A binder for this site on the Amphi-Trp domain-containing protein from Halogranum faces a mixed chemical problem. Acidic side chains, exposed hydrophobic groups and arginines lie close together, and covering a charged group costs it water that a suitable partner must replace.

The target sequence is: MSKVTTLGELDVFDHVRVLLTDDTEIEGRATAIDYVPDERLRLELRPRHSGVRYELSAEHGGSRWSPVRVRRCDTEADAVEWESLGNVGGVSVRPDTSASV

The starting binder, a nanobody, is: QVQLVESGGGSVQAGGSLRLSCAASGNISIFAHMGWFRQGPGKEREGVASIKIDDGRTYYTDSVKGRFTISQDNAKNTIYLQMNSLKPEDTAMYFCAGRLPREERTGSLGGGYYWGRGTQVTVSS

Here is the predicted structure of the unmutated complex.
């Protein structure tokens, strides 16, 4: 399953871990998912208690998906300023298990 | 096949309020979550608010937090968006959406989404 499909099939509030191509790791709950198969992906990740949010986005150019781009902004700032962080390299949905209690 | 029909859009002065409704033709409990999206002139569609149908947890995009409230009435198979302190930048076509649980999406061409036709909200300064 591709990175885009994995991200597009998330439900709101699913927890996900994302590894960027520079080995930066981000994680959070998925929100604001807008996925149209073979057209576009946009979603937001909200880490618990971090004061930032991430936007992940990609477009389908007719034959293949673009890389999934990542931007970050400070959720508590007065002005919204997005900072590019690069591209998604890997995605994993972190299971909610009883072992984590 | 469930249909979603939005209502309650219109024109209002800045600082005013509107309440959007999204009535489903069937039981909304079939959805994992429902929500509101909007698309302003020359902009991409963005998520505004979501509600997880089984437990009522909500999400709001930052630009509407504190001003907009999403709610559900399962008996009426309807979700609402109460929009207060409206601003000109809230001007958009507002769409209701519902998404099936992951296990129910097999065979769906739209990724398990059901969309309404939209209702226009125009906020004048």
């Amino acid at each position: 399953m591709s990175k885009v499909t994995t991200l597009g099939e998330l439900d709101v509030f699913d927890h996900v871990r994302v590894l960027l191509t520079d080995d930066t790791e981000i994680e959070g709950r998925a929100t604001a998912i807008d996925y149209v198969p073979d057209e576009r992906l946009r979603l937001e990740l909200r880490p618990r208690h971090s004061g930032v949010r991430y936007e992940l986005s990609a477009e389908h150019g007719g034959s293949r998906w673009s890389p999934v781009r990542v931007r970050r902004c400070d959720t508590e700032a007065d002005a919204v300023e997005w900072e590019s962080l690069g591209n998604v390299g890997g995605v994993s949905v972190r299971p909610d298990t009883s072992a984590s209690v | 096949q469930v249909q979603l029909v939005e209502s309650g859009g219109g024109s209002v002065q800045a600082g005013g309020s509107l309440r959007l409704s999204c009535a489903a033709s069937g039981n909304i409990s079939i959805f994992a979550h429902m929500g509101w999206f909007r698309q302003g002139p020359g902009k991409e569609r963005e998520g505004v608010a979501s509600i997880k149908i089984d437990d009522g947890r909500t999400y709001y995009t930052d630009s509407v937090k504190g001003r907009f409230t999403i709610s559900q009435d399962n008996a009426k198979n309807t979700i609402y968006l109460q929009m207060n302190s409206l601003k000109p930048e809230d001007t958009a076509m507002y769409f209701c959406a519902g998404r099936l649980p992951r296990e129910e999406r097999t065979g769906s061409l739209g990724g398990g989404y059901y969309w309404g036709r939209g209702t226009q909200v125009t906020v004048s300064s």

Every structure and binding outcome here is computed, and nothing has been measured. Numbering runs sequentially along each chain, without an antibody scheme. Each round mutates the template, meaning the best binder so far.

Round 1 puts leucine in place of Ile28 and arginine in place of His33, both in CDR1. The pair is expected to hurt badly. Ile28 has no steady contact, whereas His33 rests against target Asp11 and Val12. The variant cannot be placed reliably, so crowding by the longer arginine is only a guess.

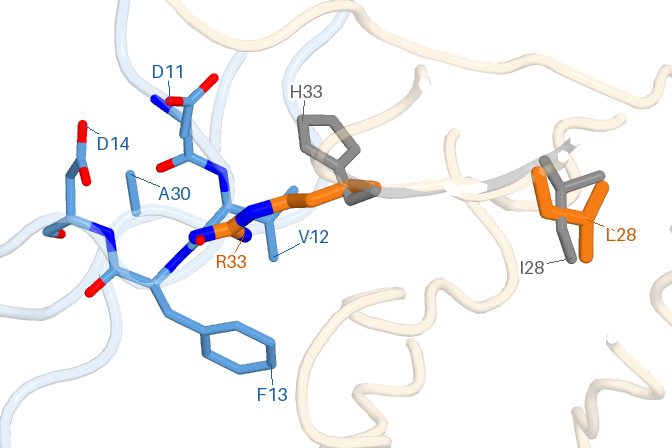
Arginine in place of His33 and leucine in place of Ile28, overlaid on the template's pose, with old side chains gray, new ones orange and target residues, including Asp11 and Val12, blue. In every panel, a dashed line is a polar contact in that particular model; the text counts only contacts that most of the models share.

Round 2 tries arginine in place of Lys52 in CDR2 and glutamate in place of Arg105 in CDR3, which together are expected to hurt greatly. Arg52 stays against target Phe13 and adds a salt bridge to target Asp96. Glu105, however, loses arginine's bridges to target Glu9 and Asp11 and its hydrogen bond to the Glu9 backbone. Reversing a charge beside those acids probably outweighs the gain.

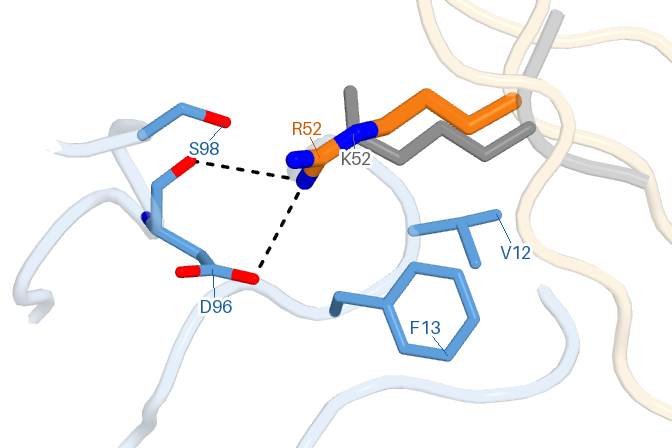
Arginine in place of Lys52, near target Phe13 and Asp96.

In round 3, valine in place of Tyr113 in CDR3 is expected to help. Tyrosine hydrogen-bonds to the backbone of target Ile33 and lies against target Tyr35, while valine only grazes the target's Tyr35 and Pro37. Elsewhere, binder Phe37 gains contact with target Ala32, though binder Arg45 loses its bridge to target Asp34. The smaller side chain may let the surfaces settle differently. Val113 enters the template.

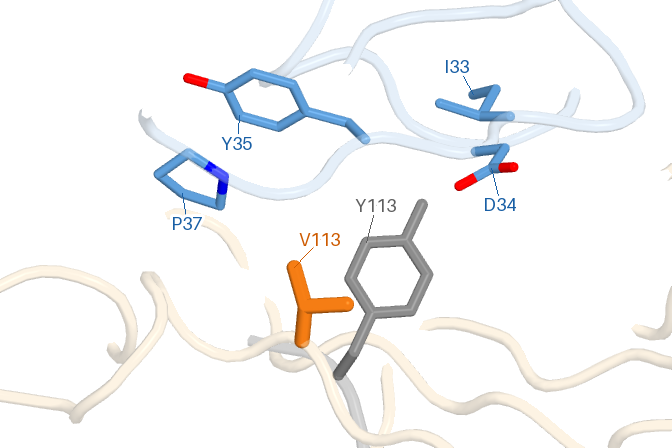
Valine in place of Tyr113, near target Ile33, Tyr35 and Pro37.

Round 4 combines asparagine in place of Ala32 in CDR1 with asparagine in place of Arg105. This is expected to hurt severely, and no dependable pose emerges. Binder Ala32 only brushes target Asp11, so the likelier cause is at 105, where a short, neutral amide cannot reproduce arginine's salt bridges.

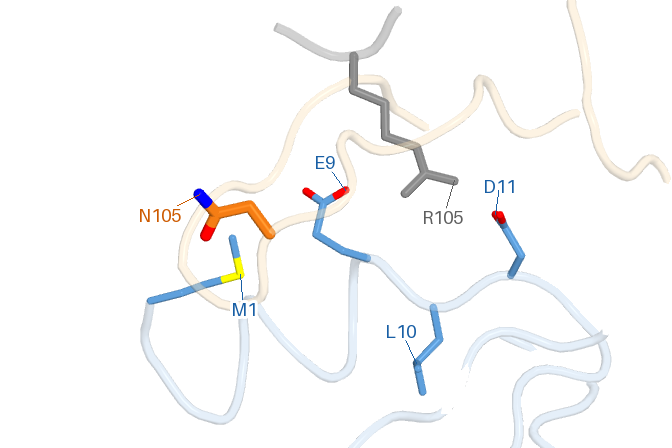
Asparagine in place of Arg105, overlaid on the template's pose near target Glu9 and Asp11.

Round 5 brings phenylalanine in place of Lys52 and asparagine in place of Tyr59, a CDR2 pair expected to hurt badly. Both original residues touch target Phe13, and Tyr59 also meets the target's Thr31 and hydrogen-bonds to its Glu44 and Arg46. The variant's pose is uncertain, and either the lost charge or the lost tyrosine ring could be responsible.

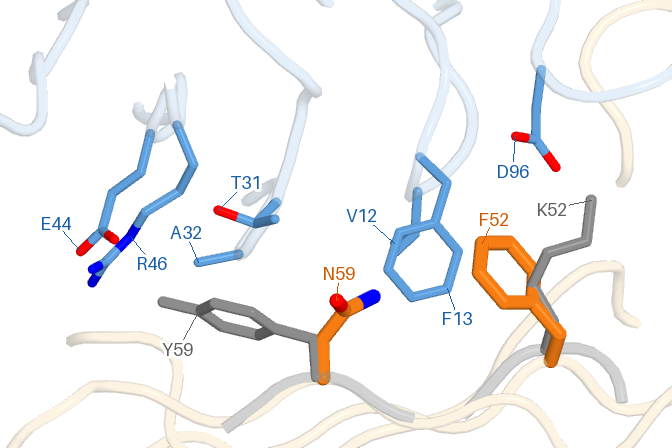
Asparagine in place of Tyr59 and phenylalanine in place of Lys52, overlaid on the template's pose near target Phe13 and Arg46.

In round 6, CDR3 receives histidine in place of Arg102 and glutamate in place of Val113. These mutations are expected to hurt greatly. Arg102 bridges to target Asp11 and Asp14, whereas the shorter, mostly neutral histidine merely leans on target Glu9. Glu113 touches target Pro37, and binder Arg99 and Arg105 lose their bridges to Glu9. A less positive loop seems a poorer match for this acidic patch.

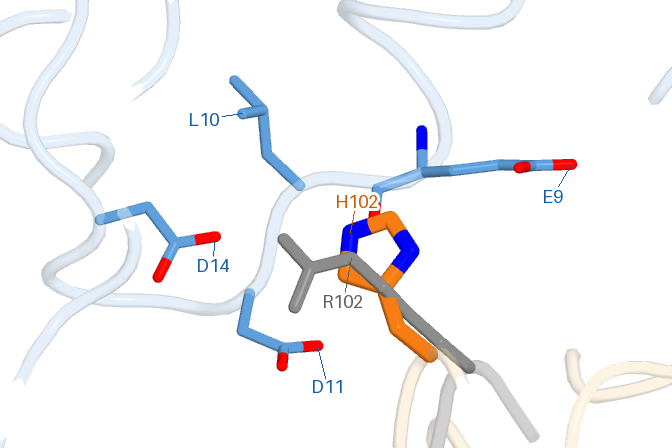
Histidine in place of Arg102, near target Glu9, Asp11 and Asp14.

Round 7 introduces tryptophan in place of Tyr59 and, in CDR3, tyrosine in place of Leu100. The combination is expected to help. Trp59 gives up tyrosine's hydrogen bonds but keeps its packing with target Phe13, Thr31 and Arg46 and reaches target Ala32. Tyr100 grazes target Asp11, where leucine had no steady contact, and binder Val113 gains a backbone hydrogen bond with target Tyr35. The broader ring plausibly contributes, though neither mutation is isolated. Both carry forward.

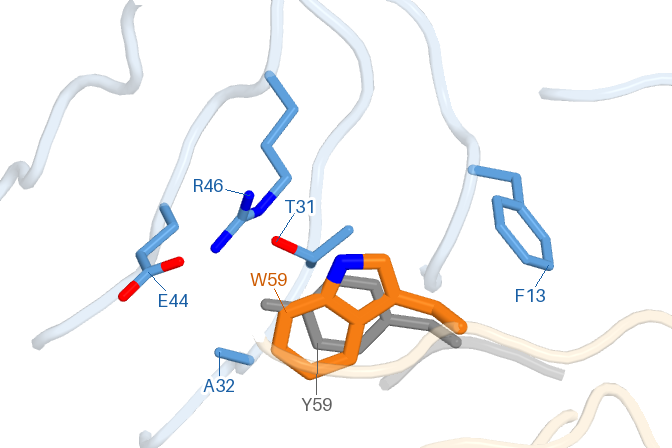
Tryptophan in place of Tyr59, near target Phe13, Thr31, Ala32 and Arg46.

With phenylalanine in place of Trp59 and tyrosine in place of Arg102, round 8 is expected to hurt severely. No reliable complex is predicted. Phenylalanine offers less packing surface, and tyrosine has no positive charge for the target's aspartates, so either could be at fault.

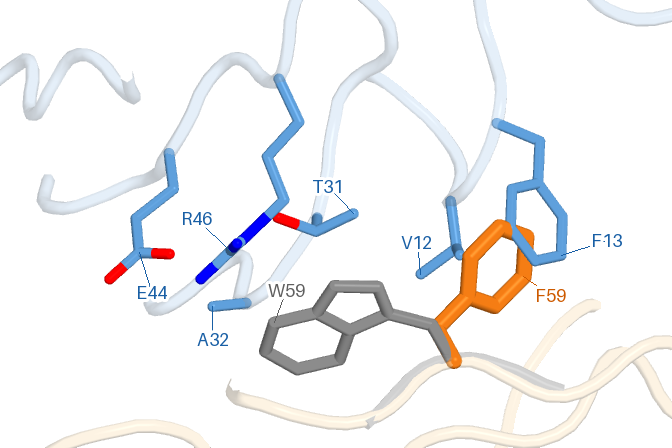
Phenylalanine in place of Trp59, overlaid on the template's pose near target Phe13 and Thr31.

Round 9 tests glutamate in place of His33 alone, and it is expected to hurt badly. The variant finds no convincing pose. Histidine sits against target Asp11 and Val12, so glutamate probably sacrifices ring packing while bringing like charges together.

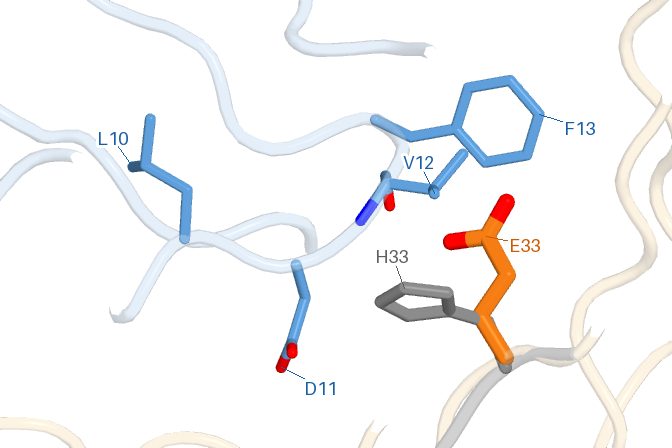
Glutamate in place of His33, overlaid on the template's pose near target Asp11 and Val12.

Valine in place of Thr58 in CDR2, the mutation of round 10, is expected to make little difference. These similarly shaped residues both just skim target Phe13, suggesting that the hydroxyl matters little. The template keeps threonine.

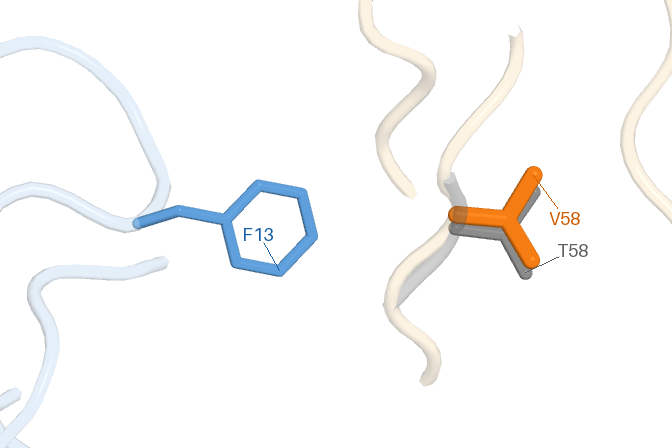
Valine in place of Thr58, near target Phe13.

Round 11 pairs glycine in place of Ser50 in CDR2 with lysine in place of Arg102, and is expected neither to help nor to hurt. Glycine gives up serine's contact with target Val12. Lysine keeps the bridge to target Asp14 and lies along target Leu10 and Asp11, though the Asp11 bridge goes. Retaining positive charge may be what makes this tolerable. Neither mutation is kept.

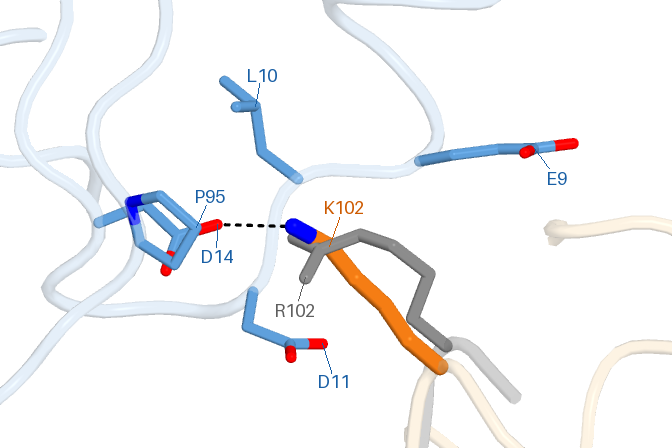
Lysine in place of Arg102, near target Leu10, Asp11 and Asp14.

In round 12, isoleucine in place of Arg102 is expected to hurt greatly. A branched hydrocarbon cannot pair with target Asp11 and Asp14 or hydrogen-bond to the backbone of target Glu9, and no trustworthy pose remains. Alongside the histidine, tyrosine and lysine variants, this single mutation suggests a need for a long, positive side chain.

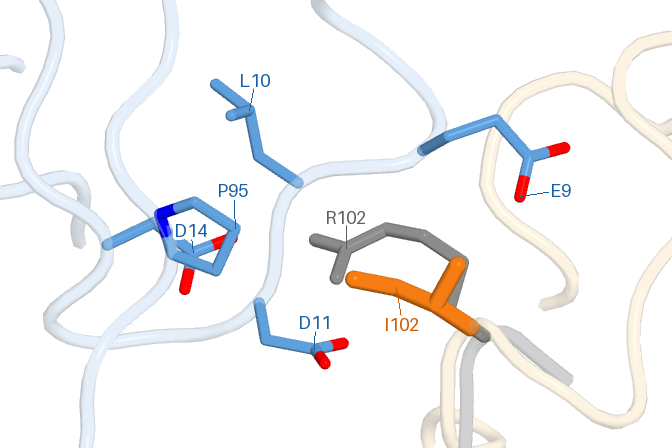
Isoleucine in place of Arg102, overlaid on the template's pose near target Asp11 and Asp14.

Round 13 uses glycine in place of Ser50 with isoleucine in place of Thr58. Together they are expected to help. Local contacts do not explain why: glycine again leaves target Val12, and isoleucine only skims target Phe13. The binder's framework gains contacts, however, with its Tyr60 backbone hydrogen-bonding to target Arg46, its Thr61 to target Arg53, and its Glu44 settling against target Arg42. The binder may sit slightly differently. Both mutations join the template.

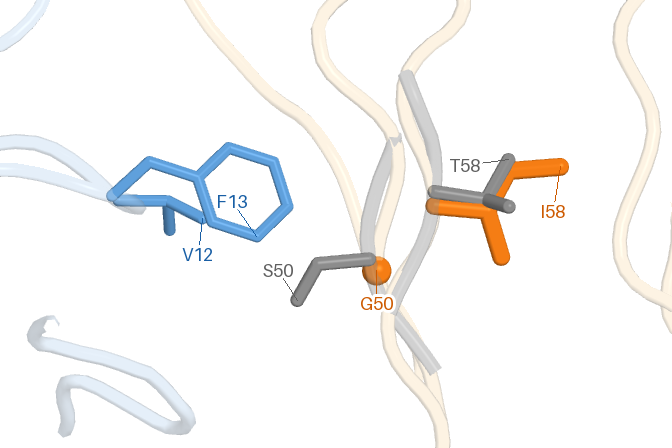
Isoleucine in place of Thr58 and glycine in place of Ser50, near target Val12 and Phe13.

Round 14 puts aspartate in place of His33, which is expected to hurt. Aspartate keeps contact with target Val12 but not Asp11, and binder Arg99 and Arg105 lose their bridges to target Glu9. As with glutamate, repulsion from the acidic patch is a reasonable inference.

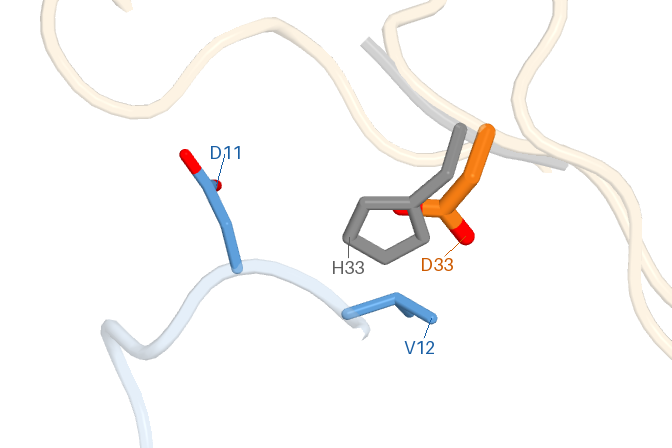
Aspartate in place of His33, near target Asp11 and Val12.

For round 15, glutamate in place of Arg57 in CDR2 accompanies histidine in place of Gly112 in CDR3. The pair is expected to hurt severely. Position 57 stays on target Phe13 but trades a bridge to target Asp96 for one to target Arg29. His112 loses glycine's light contact with target Tyr35 and Pro37, and the bridges to target Glu9 disappear. The new charge pair apparently cannot repay these losses.

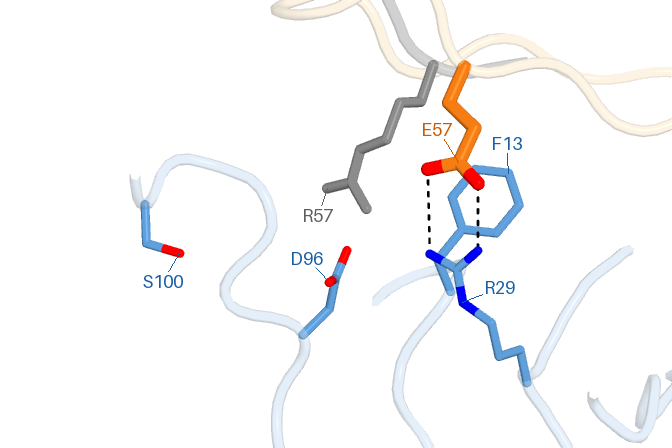
Glutamate in place of Arg57, near target Phe13, Arg29 and Asp96.

Leucine in place of Ile58 and valine in place of Gly112 make up round 16, and are expected to hurt badly. Both positions touch the target only lightly, before and after, yet binder Lys52 loses its bridge to target Asp96, and binder Arg99 and Arg105 lose theirs to target Glu9. CDR3 may need glycine's small size or flexibility, although Gly112 has not been changed alone.

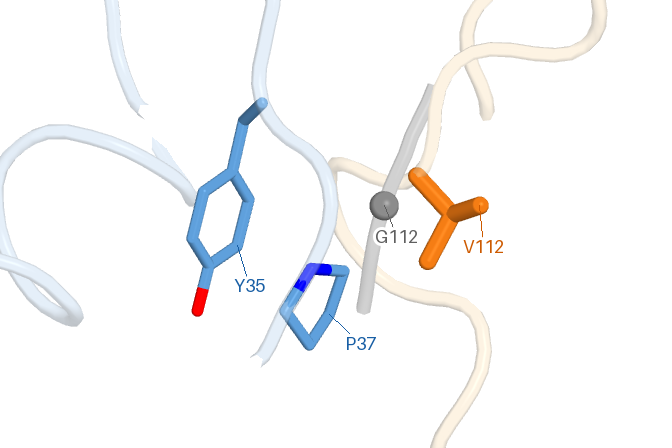
Valine in place of Gly112, near target Tyr35 and Pro37.

In round 17, glutamate in place of Lys52 is expected to hurt greatly. Lysine lies against target Phe13 and pairs with target Asp96, whereas the variant has no reliable pose. Glutamate probably turns that attraction into repulsion.

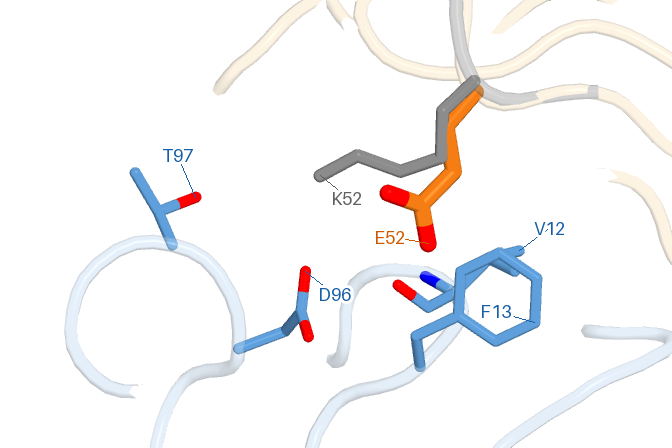
Glutamate in place of Lys52, overlaid on the template's pose near target Phe13 and Asp96.

The best design overall is the template from round 13, carrying Gly50, Ile58, Trp59, Tyr100 and Val113. Its interface is confidently modelled, and its mutations together are expected to help greatly relative to the start.

Its sequence is: QVQLVESGGGSVQAGGSLRLSCAASGNISIFAHMGWFRQGPGKEREGVAGIKIDDGRIWYTDSVKGRFTISQDNAKNTIYLQMNSLKPEDTAMYFCAGRYPREERTGSLGGGVYWGRGTQVTVSS

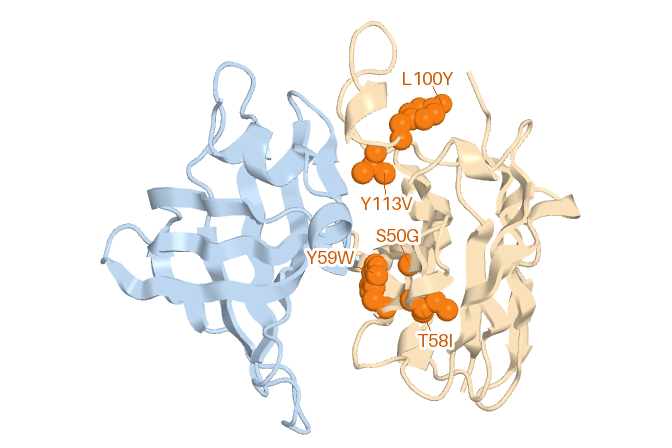
The whole final complex, with the target pale blue, the binder pale orange and side chains that differ from the start as orange spheres.

The predictions favor a binder that meets the target's Glu9, Asp11 and Asp14 with long, positive side chains at 99, 102 and 105, with histidine at 33 against the target's Asp11 and Val12. Around target Phe13, they favor a broad aromatic ring at binder position 59, plus Lys52 and Arg57, which both pack there and pair with target Asp96. The binder's framework extends the interface through Phe37, Glu44, Tyr60 and Thr61. Valine is preferred to tyrosine at 113, while Gly50 with Ile58, and Trp59 with Tyr100, are supported only as pairs.

The predictions argue against acids at binder positions 33 and 52 and against losing the positive charge at 102. Less directly, because the evidence comes from paired mutations, they also discourage removing the charge at 57 or 105, shrinking the side chain at 59, or adding bulk at Gly112.